The starting design is a 120-residue nanobody modelled against a mostly helical site on its target, the protein with UniProt accession Q9P4D8. All structures and binding outcomes here come from computation, not experiment.

Target sequence: MDFMKPETVLDLGNIRDALVRMEDTIIFNFIERSQFYASPSVYKVNQFPIPNFDGSFLDWLLSQHERIHSQVRRYDAPDEVPFFPNVLEKTFLPKINYPSVLASYADEINVNKEILKIYTSEIVPGIAAGSGEQEDNLGSCAMADIECLQSLSRRIHFGRFVAEAKFISEGDKIVDLIKKRDVEGIEALITNAEVEKRILDRLLEKGRAYGTDPTLKFTQHIQSKVKPEVIVKIYKDFVIPLTKKVEVDYLLRRLEDEEDDDATQKSGGYVDRFLSSGLY

Starting nanobody: QVQLVESGGGLVQAGGSLRLSCAASGFTFRSYAMAWFRRAPGKEREFVAYIYSNSGRTDYTDSVKGRFTISRDHAKNTVSLQMNSLRPEDTAVYYCAKDWGFEETYFDHWGQGTRVTVSA

A model of the two together, with the target as the first chain:
Amino acid sequence: MDFMKPETVLDLGNIRDALVRMEDTIIFNFIERSQFYASPSVYKVNQFPIPNFDGSFLDWLLSQHERIHSQVRRYDAPDEVPFFPNVLEKTFLPKINYPSVLASYADEINVNKEILKIYTSEIVPGIAAGSGEQEDNLGSCAMADIECLQSLSRRIHFGRFVAEAKFISEGDKIVDLIKKRDVEGIEALITNAEVEKRILDRLLEKGRAYGTDPTLKFTQHIQSKVKPEVIVKIYKDFVIPLTKKVEVDYLLRRLEDEEDDDATQKSGGYVDRFLSSGLY
Amino acid sequence: QVQLVESGGGLVQAGGSLRLSCAASGFTFRSYAMAWFRRAPGKEREFVAYIYSNSGRTDYTDSVKGRFTISRDHAKNTVSLQMNSLRPEDTAVYYCAKDWGFEETYFDHWGQGTRVTVSA
Repeated sequence: MDFMKPETVLDLGNIRDALVRMEDTIIFNFIERSQFYASPSVYKVNQFPIPNFDGSFLDWLLSQHERIHSQVRRYDAPDEVPFFPNVLEKTFLPKINYPSVLASYADEINVNKEILKIYTSEIVPGIAAGSGEQEDNLGSCAMADIECLQSLSRRIHFGRFVAEAKFISEGDKIVDLIKKRDVEGIEALITNAEVEKRILDRLLEKGRAYGTDPTLKFTQHIQSKVKPEVIVKIYKDFVIPLTKKVEVDYLLRRLEDEEDDDATQKSGGYVDRFLSSGLY
Repeated sequence: QVQLVESGGGLVQAGGSLRLSCAASGFTFRSYAMAWFRRAPGKEREFVAYIYSNSGRTDYTDSVKGRFTISRDHAKNTVSLQMNSLRPEDTAVYYCAKDWGFEETYFDHWGQGTRVTVSA
């Protein structure tokens, strides 16, 4: 998938391949986070005397990472969604002009506040090595948290690309549902119980496989820290529902862009180029 | 609504060729990947060939690689299966299927099938 080539981004085969790779990243990051205790002080507001900042240690560390990474163009990429949009700064690298693939409001479709809340309240307790503090590892713990949060955010917000690809392929059917504000109809269109079962079964297999990692020299200790069933539950209860929310929220607003970016006048060639390029 | 109608099946001798066709209607054909499946007597339905909507990339089950070719015609809204060097084990009812076009491969519509019999 090359974000400089819109036809590769809205290619359903490439979207599916990306989603499968994001599963691997999430599972790996959960396994790495599972090495640490829950360490609730990491998430407690104002637990540490951080100058000129009100929030948790994680909030501060993640916000600083996002500020720095924005300066090297990370959040210029269409698939990166910040937790702290207000901390982003200008890049000092030459700007990349990505082709417009998503709707103009795509940056407003951001569930990272909910992801952060669910991560600290539900996910950490489910995957942590224990419930206590690990005071000599707070920095390392929070770094593992950042990797988890960023991979969850990318996977969930990738629903925007799935929604756009579906909008293009379904045409008048989706337009009618949007005009009627038929949230349940849109959810039904994007939901399939057999597909969800297949995703969860694949996660169970991957969770088992990662538990038998080539570092199996210390295998039983590592294998007991995160059960594959916990990973499956996190996906079922949080990742899949939040992805659907992103997809629905994206689709409900899609006709706003039709008024500004008329497919018959301005973007007709763009959509036609996708359909006629031979890449779809 | 969505309709997939297969044709071109029949009786053929081993080593012969057949071309199957699937006429598609009721959806934006060019936007969806398409597949062929087959069901031999007493067997489960099995995957034969797949063609992507945009790239034209193709996939085949191992037993038909080099002998079968899937293709599509966007102007006629058809997907075809050229079957060469046919063997008795290729005897089956062949089904056209439509990919639902979302984040996972799932076939939401099927044709009625066309019978292919390969005599020894």

Numbering is sequential along each chain, not by an antibody scheme. The binder's CDR3 supplies most of the interface: D99 and E104 form salt bridges with target R16 and R202, W100 and Y106 rest against target N192 and V195, and F102 lies among target V162, K166, I190 and E247. CDR1 meets target S169 and E170, while CDR2 meets target D11 and G13. Each mutant is made from the baseline, the best design so far.

## Mutant 1: positions 54, 55 and 102

According to the prediction, N to S at position 54, S to G at position 55 and F to Y at position 102 make the binder better at holding the target. S54 hydrogen-bonds to target D11, where asparagine only packed, and position 55 has no stable contact either way. The added hydroxyl lets Y102 bond to target S169. The pose also shifts, and no single substitution can take the credit. All three carry forward.

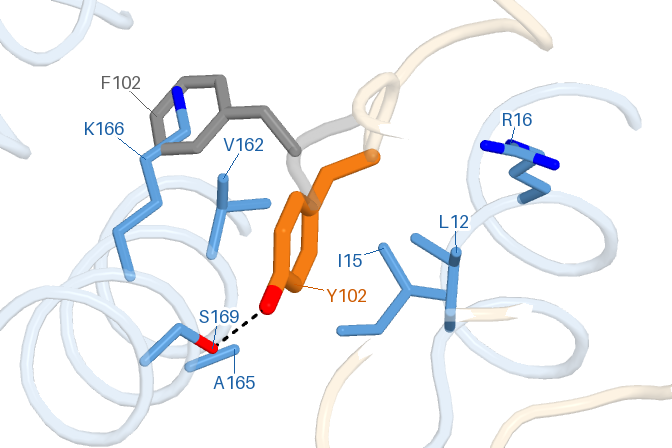
F to Y at position 102, with the old side chain gray, the new one orange and target residues, including R16, K166 and S169, blue. Dashes in these pictures mark polar contacts in a single prediction; the text counts only contacts that most of the models share.

## Mutant 2: positions 33 and 102

With A to G at position 33 and Y to F at position 102, we'd expect stronger binding than the baseline's. G33 gives up a faint contact with target L12. F102 loses the bond to target S169 but returns to target V162, I190 and E247, a partly nonpolar patch that may suit a plain ring. Both substitutions are kept, their separate effects unknown.

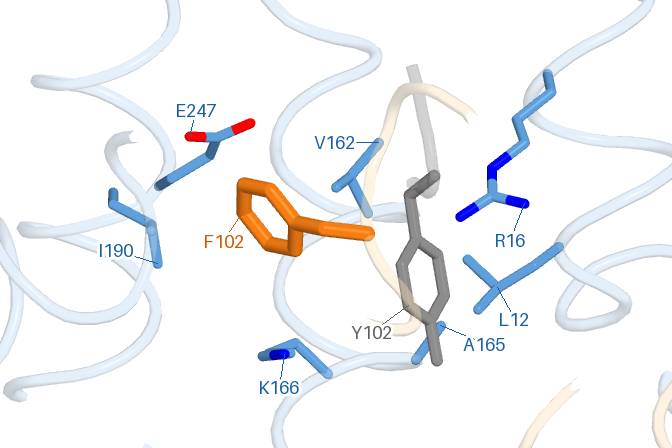
Y to F at position 102, among target V162, K166, I190 and E247.

## Mutant 3: position 100

W to M at position 100 is predicted to be a large setback. Tryptophan lies against target I190, T191, N192 and V195 and bonds through its backbone to target K166. With methionine, the binder cannot be placed reliably. A slim, flexible chain probably cannot replace the broad, rigid ring, and W100 stays.

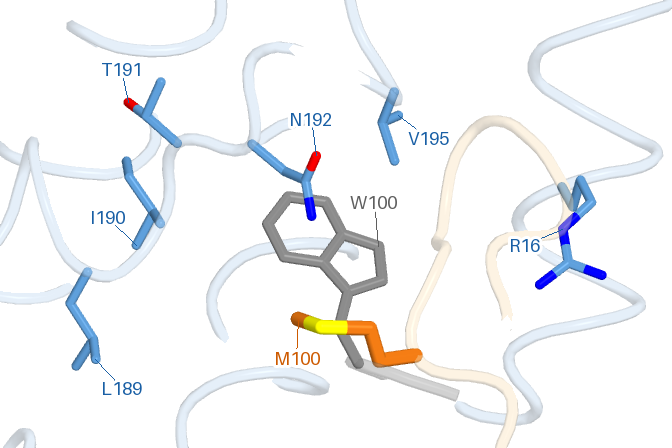
W to M at position 100, near target I190, T191, N192 and V195.

## Mutant 4: positions 28, 59 and 109

T to R at position 28, D to E at position 59 and H to Y at position 109 seem not to matter for predicted binding. Threonine only grazes target S169, whereas the longer arginine hydrogen-bonds to the backbone of target I168. Positions 59 and 109 stay off the target. Binder T105 loses its backbone bond to target R198, perhaps offsetting the gain. The baseline stands.

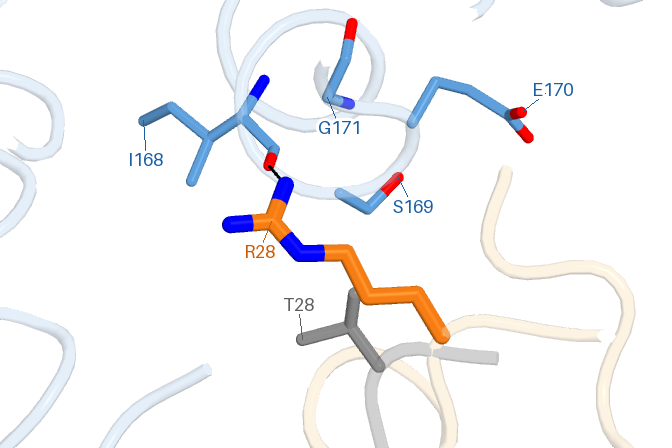
T to R at position 28, beside target I168 and S169.

## Mutant 5: positions 28, 31 and 33

With T to I at position 28, S to N at position 31 and G to A at position 33, computed affinity comes out even with the baseline's. I28 sits more fully against target S169, N31 turns packing on that serine into a hydrogen bond, and A33 brushes target L12. Meanwhile, binder W100 and F102 lose backbone bonds to the target, so contacts appear to be traded. None is kept.

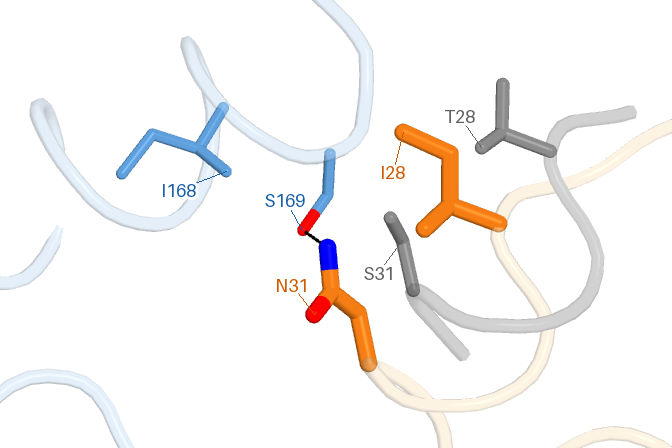
S to N at position 31 and T to I at position 28, with target I168 and S169.

## Mutant 6: position 59

Relative to the baseline, D to E at position 59 does not alter the modelled association. The side chain lengthens but keeps its charge, and neither form engages the target consistently. The baseline is unchanged.

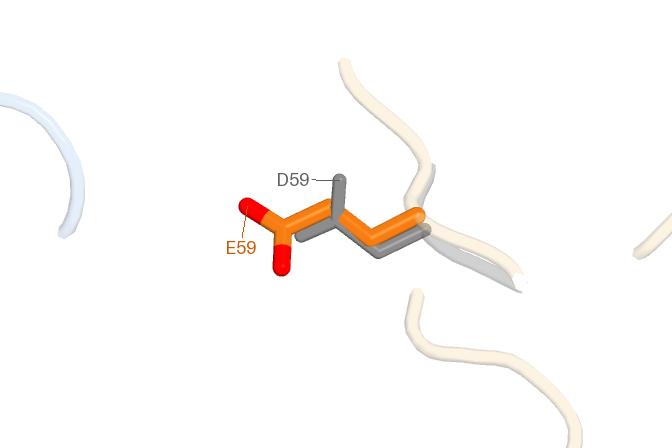
D to E at position 59, with no target residue close enough to draw.

## Mutant 7: positions 33 and 59

G to S at position 33 and D to E at position 59 are predicted to give a better hold on the target. E59 still makes no lasting contact and is neutral alone, which points to serine in this setting. S33 only skims target L12, so its effect may be indirect: binder Y50 and G101 gain hydrogen bonds to target R16, and binder S54 gains one to target D11, although F102 loses some packing. Both substitutions carry forward.

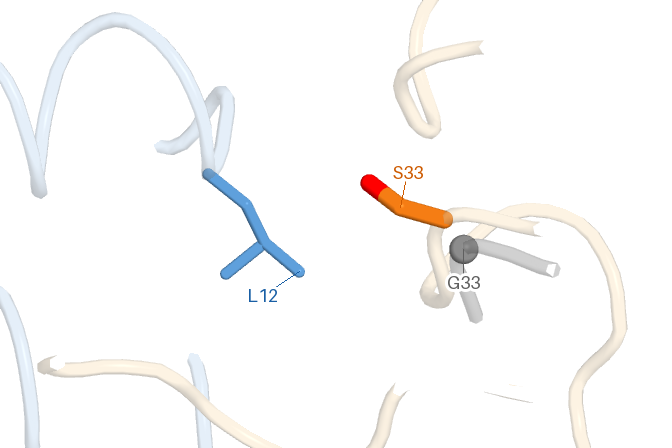
G to S at position 33, next to target L12.

## Mutant 8: positions 28, 31 and 33

For T to K at position 28, S to M at position 31 and S to G at position 33, we'd expect binding on par with the baseline's. K28 gains a hydrogen bond to the backbone of target I168. M31 lies against target I168 and S169 but forfeits serine's bond to the latter, and G33 loses touch with target L12. These changes may cancel, and none is adopted.

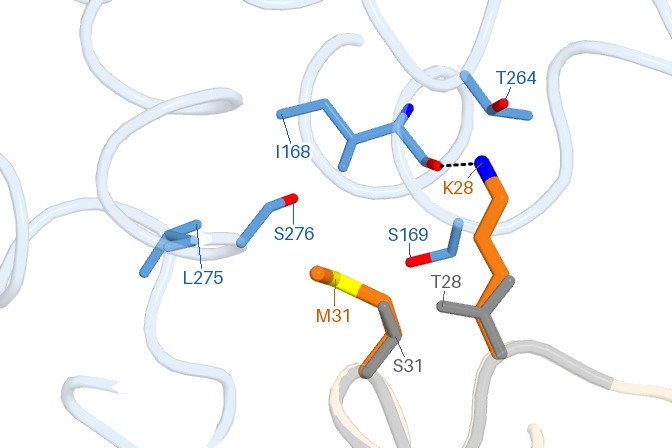
S to M at position 31 and T to K at position 28, near target I168, S169 and T264, with the old binder laid onto the new pose.

## Mutant 9: positions 33 and 109

S to A at position 33 with H to Y at position 109 is predicted to be a wash. Alanine grazes target L12 as serine does, and neither ring at 109 holds a target contact. The baseline remains.

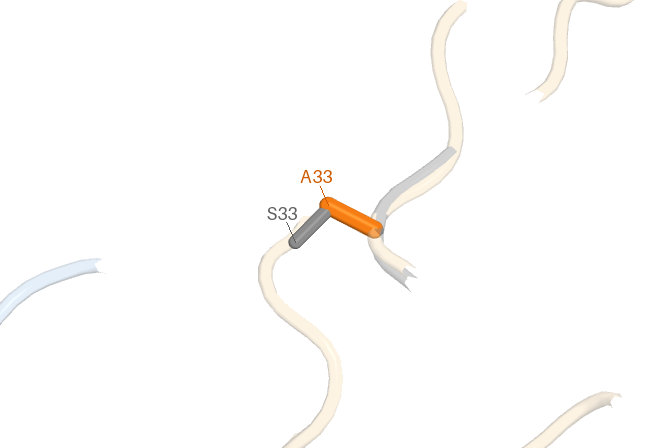
S to A at position 33, with the old binder laid onto the new pose and no target residue close enough to draw.

## Mutant 10: positions 33 and 56

S to A at position 33 and G to S at position 56 seem to leave computed binding unaffected. The light touch on target L12 persists, and position 56 stays out of contact, suggesting that the hydroxyl at 33 is dispensable. Neither is kept.

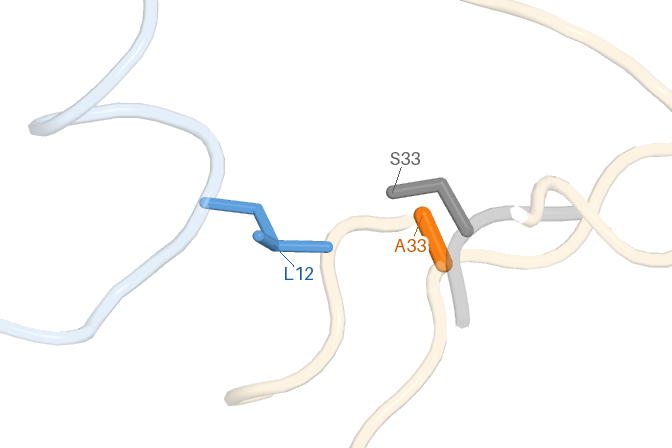
S to A at position 33, next to target L12.

## Mutant 11: positions 27 and 33

With F to R at position 27 and S to A at position 33, predicted affinity comes out far behind the baseline's. No reliable pose emerges. Alanine at 33 is tolerated in earlier mutants, so suspicion falls on arginine. Contacts don't explain it, since F27 has no stable target partner, but a charge may disrupt packing that supports CDR1. Both are dropped.

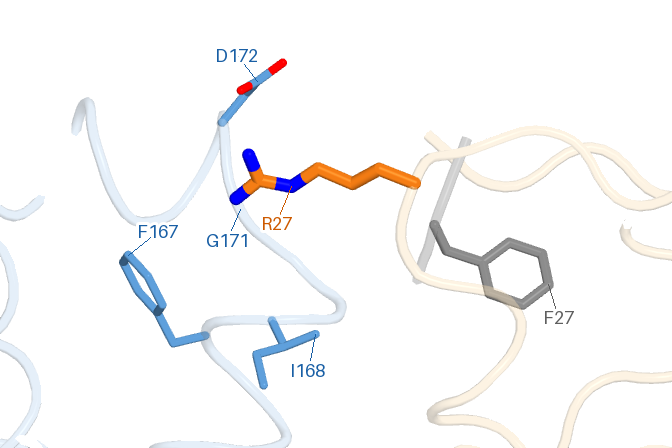
F to R at position 27, near target F167, I168 and D172, with the old binder laid onto the new pose.

## Mutant 12: position 104

E to D at position 104 leaves the modelled association about where the baseline has it. The shorter acid keeps the salt bridge to target R202 and turns packing against target R198 into a second bridge. That brings no clear net gain, and the baseline stays.

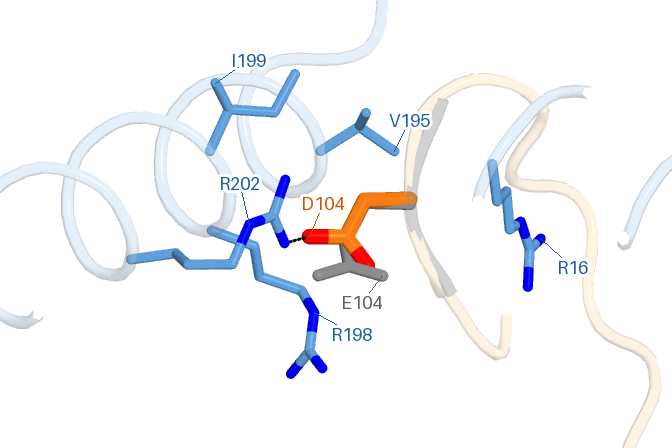
E to D at position 104, facing target R198 and R202.

## Mutant 13: positions 28 and 104

According to the prediction, T to K at position 28 and E to D at position 104 improve the binder's hold. Where threonine hardly reaches, lysine bonds to the backbone of target I168 and rests on target S169, whose backbone gains a bond from binder Y32. D104 retains glutamate's contacts with target R198 and R202. Each substitution has appeared in a neutral mutant, so the benefit may need both. Both carry forward.

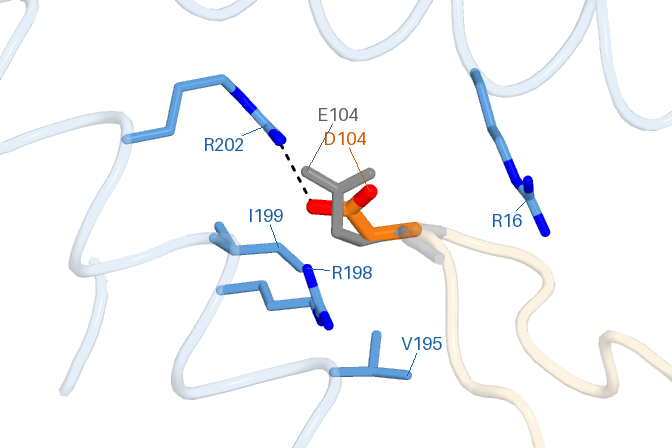
E to D at position 104, with target R16, R198 and R202.

## Mutant 14: positions 33 and 104

For S to G at position 33 and D to E at position 104, we'd expect weaker binding than the baseline's. Neither residue at 33 has a steady partner. E104 keeps the bridge to target R202 and reaches target R16, V195 and I199, but also nears target E23, where like charges may repel. Binder K28 and Y32 lose their bonds to the target backbone. Neither substitution is kept.

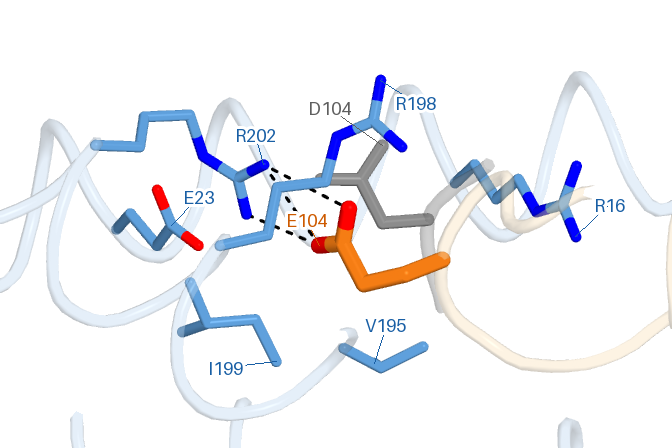
D to E at position 104, among target E23, V195, I199 and R202.

## Mutant 15: position 33

S to G at position 33 alone is likely a wash for predicted binding. Neither residue contacts the target consistently. This implicates glutamate at 104 in the previous mutant's decline, at least alongside glycine. S33 stays.

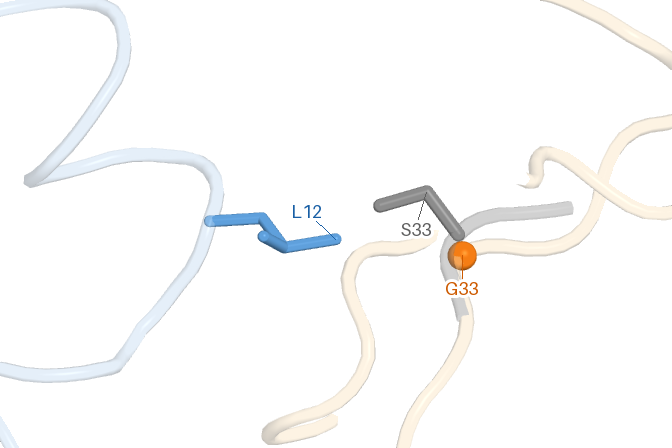
S to G at position 33, next to target L12.

## Mutant 16: positions 28 and 105

K to L at position 28 and T to Q at position 105 seem to hurt modelled binding. Leucine's side chain cannot donate lysine's hydrogen bond to target I168. Q105 keeps the backbone bond to target R198 but loses threonine's bond to target R16. Either loss could matter, and both substitutions are dropped.

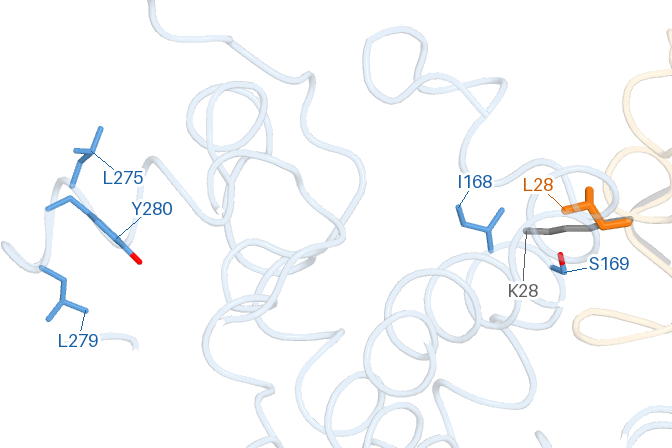
K to L at position 28, near target I168 and S169.

## What the predictions favor

The best design is mutant 13, predicted to bind far better than the start, with moderate confidence in its interface. It differs from the start by K28, S33, S54, G55, E59 and D104.

Final nanobody: QVQLVESGGGLVQAGGSLRLSCAASGFKFRSYSMAWFRRAPGKEREFVAYIYSSGGRTEYTDSVKGRFTISRDHAKNTVSLQMNSLRPEDTAVYYCAKDWGFEDTYFDHWGQGTRVTVSA

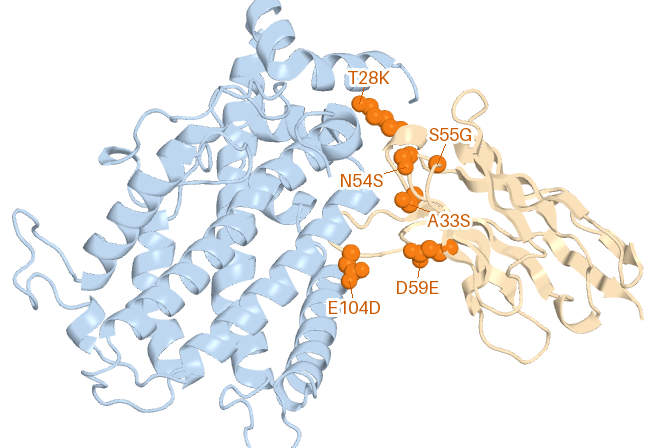
The final complex, with the target pale blue, the binder pale orange and side chains that differ from the start as orange spheres.

The predictions favor a CDR3 that combines aromatic packing with acids facing the target's basic residues. Binder W100 and Y106 cover the area around target N192, and F102 lies against target L12, A165 and K166. Binder D99, E103 and D104 pair with target R16, K166 and R202 respectively, with the shorter acid at 104 preferred when K28 is present. Around this core, they favor hydrogen-bonding side chains: binder Y50 and T105 to target R16, S54 to target D11, and K28 and Y32 to the target backbone at I168 and S169.

Binder position 33 accepts glycine, alanine or serine, with serine helping in one setting, and the substitutions tried at 56, 59 and 109 appear to matter little. The predictions argue against methionine in place of W100, against combining L28 with Q105, and probably against arginine in place of F27.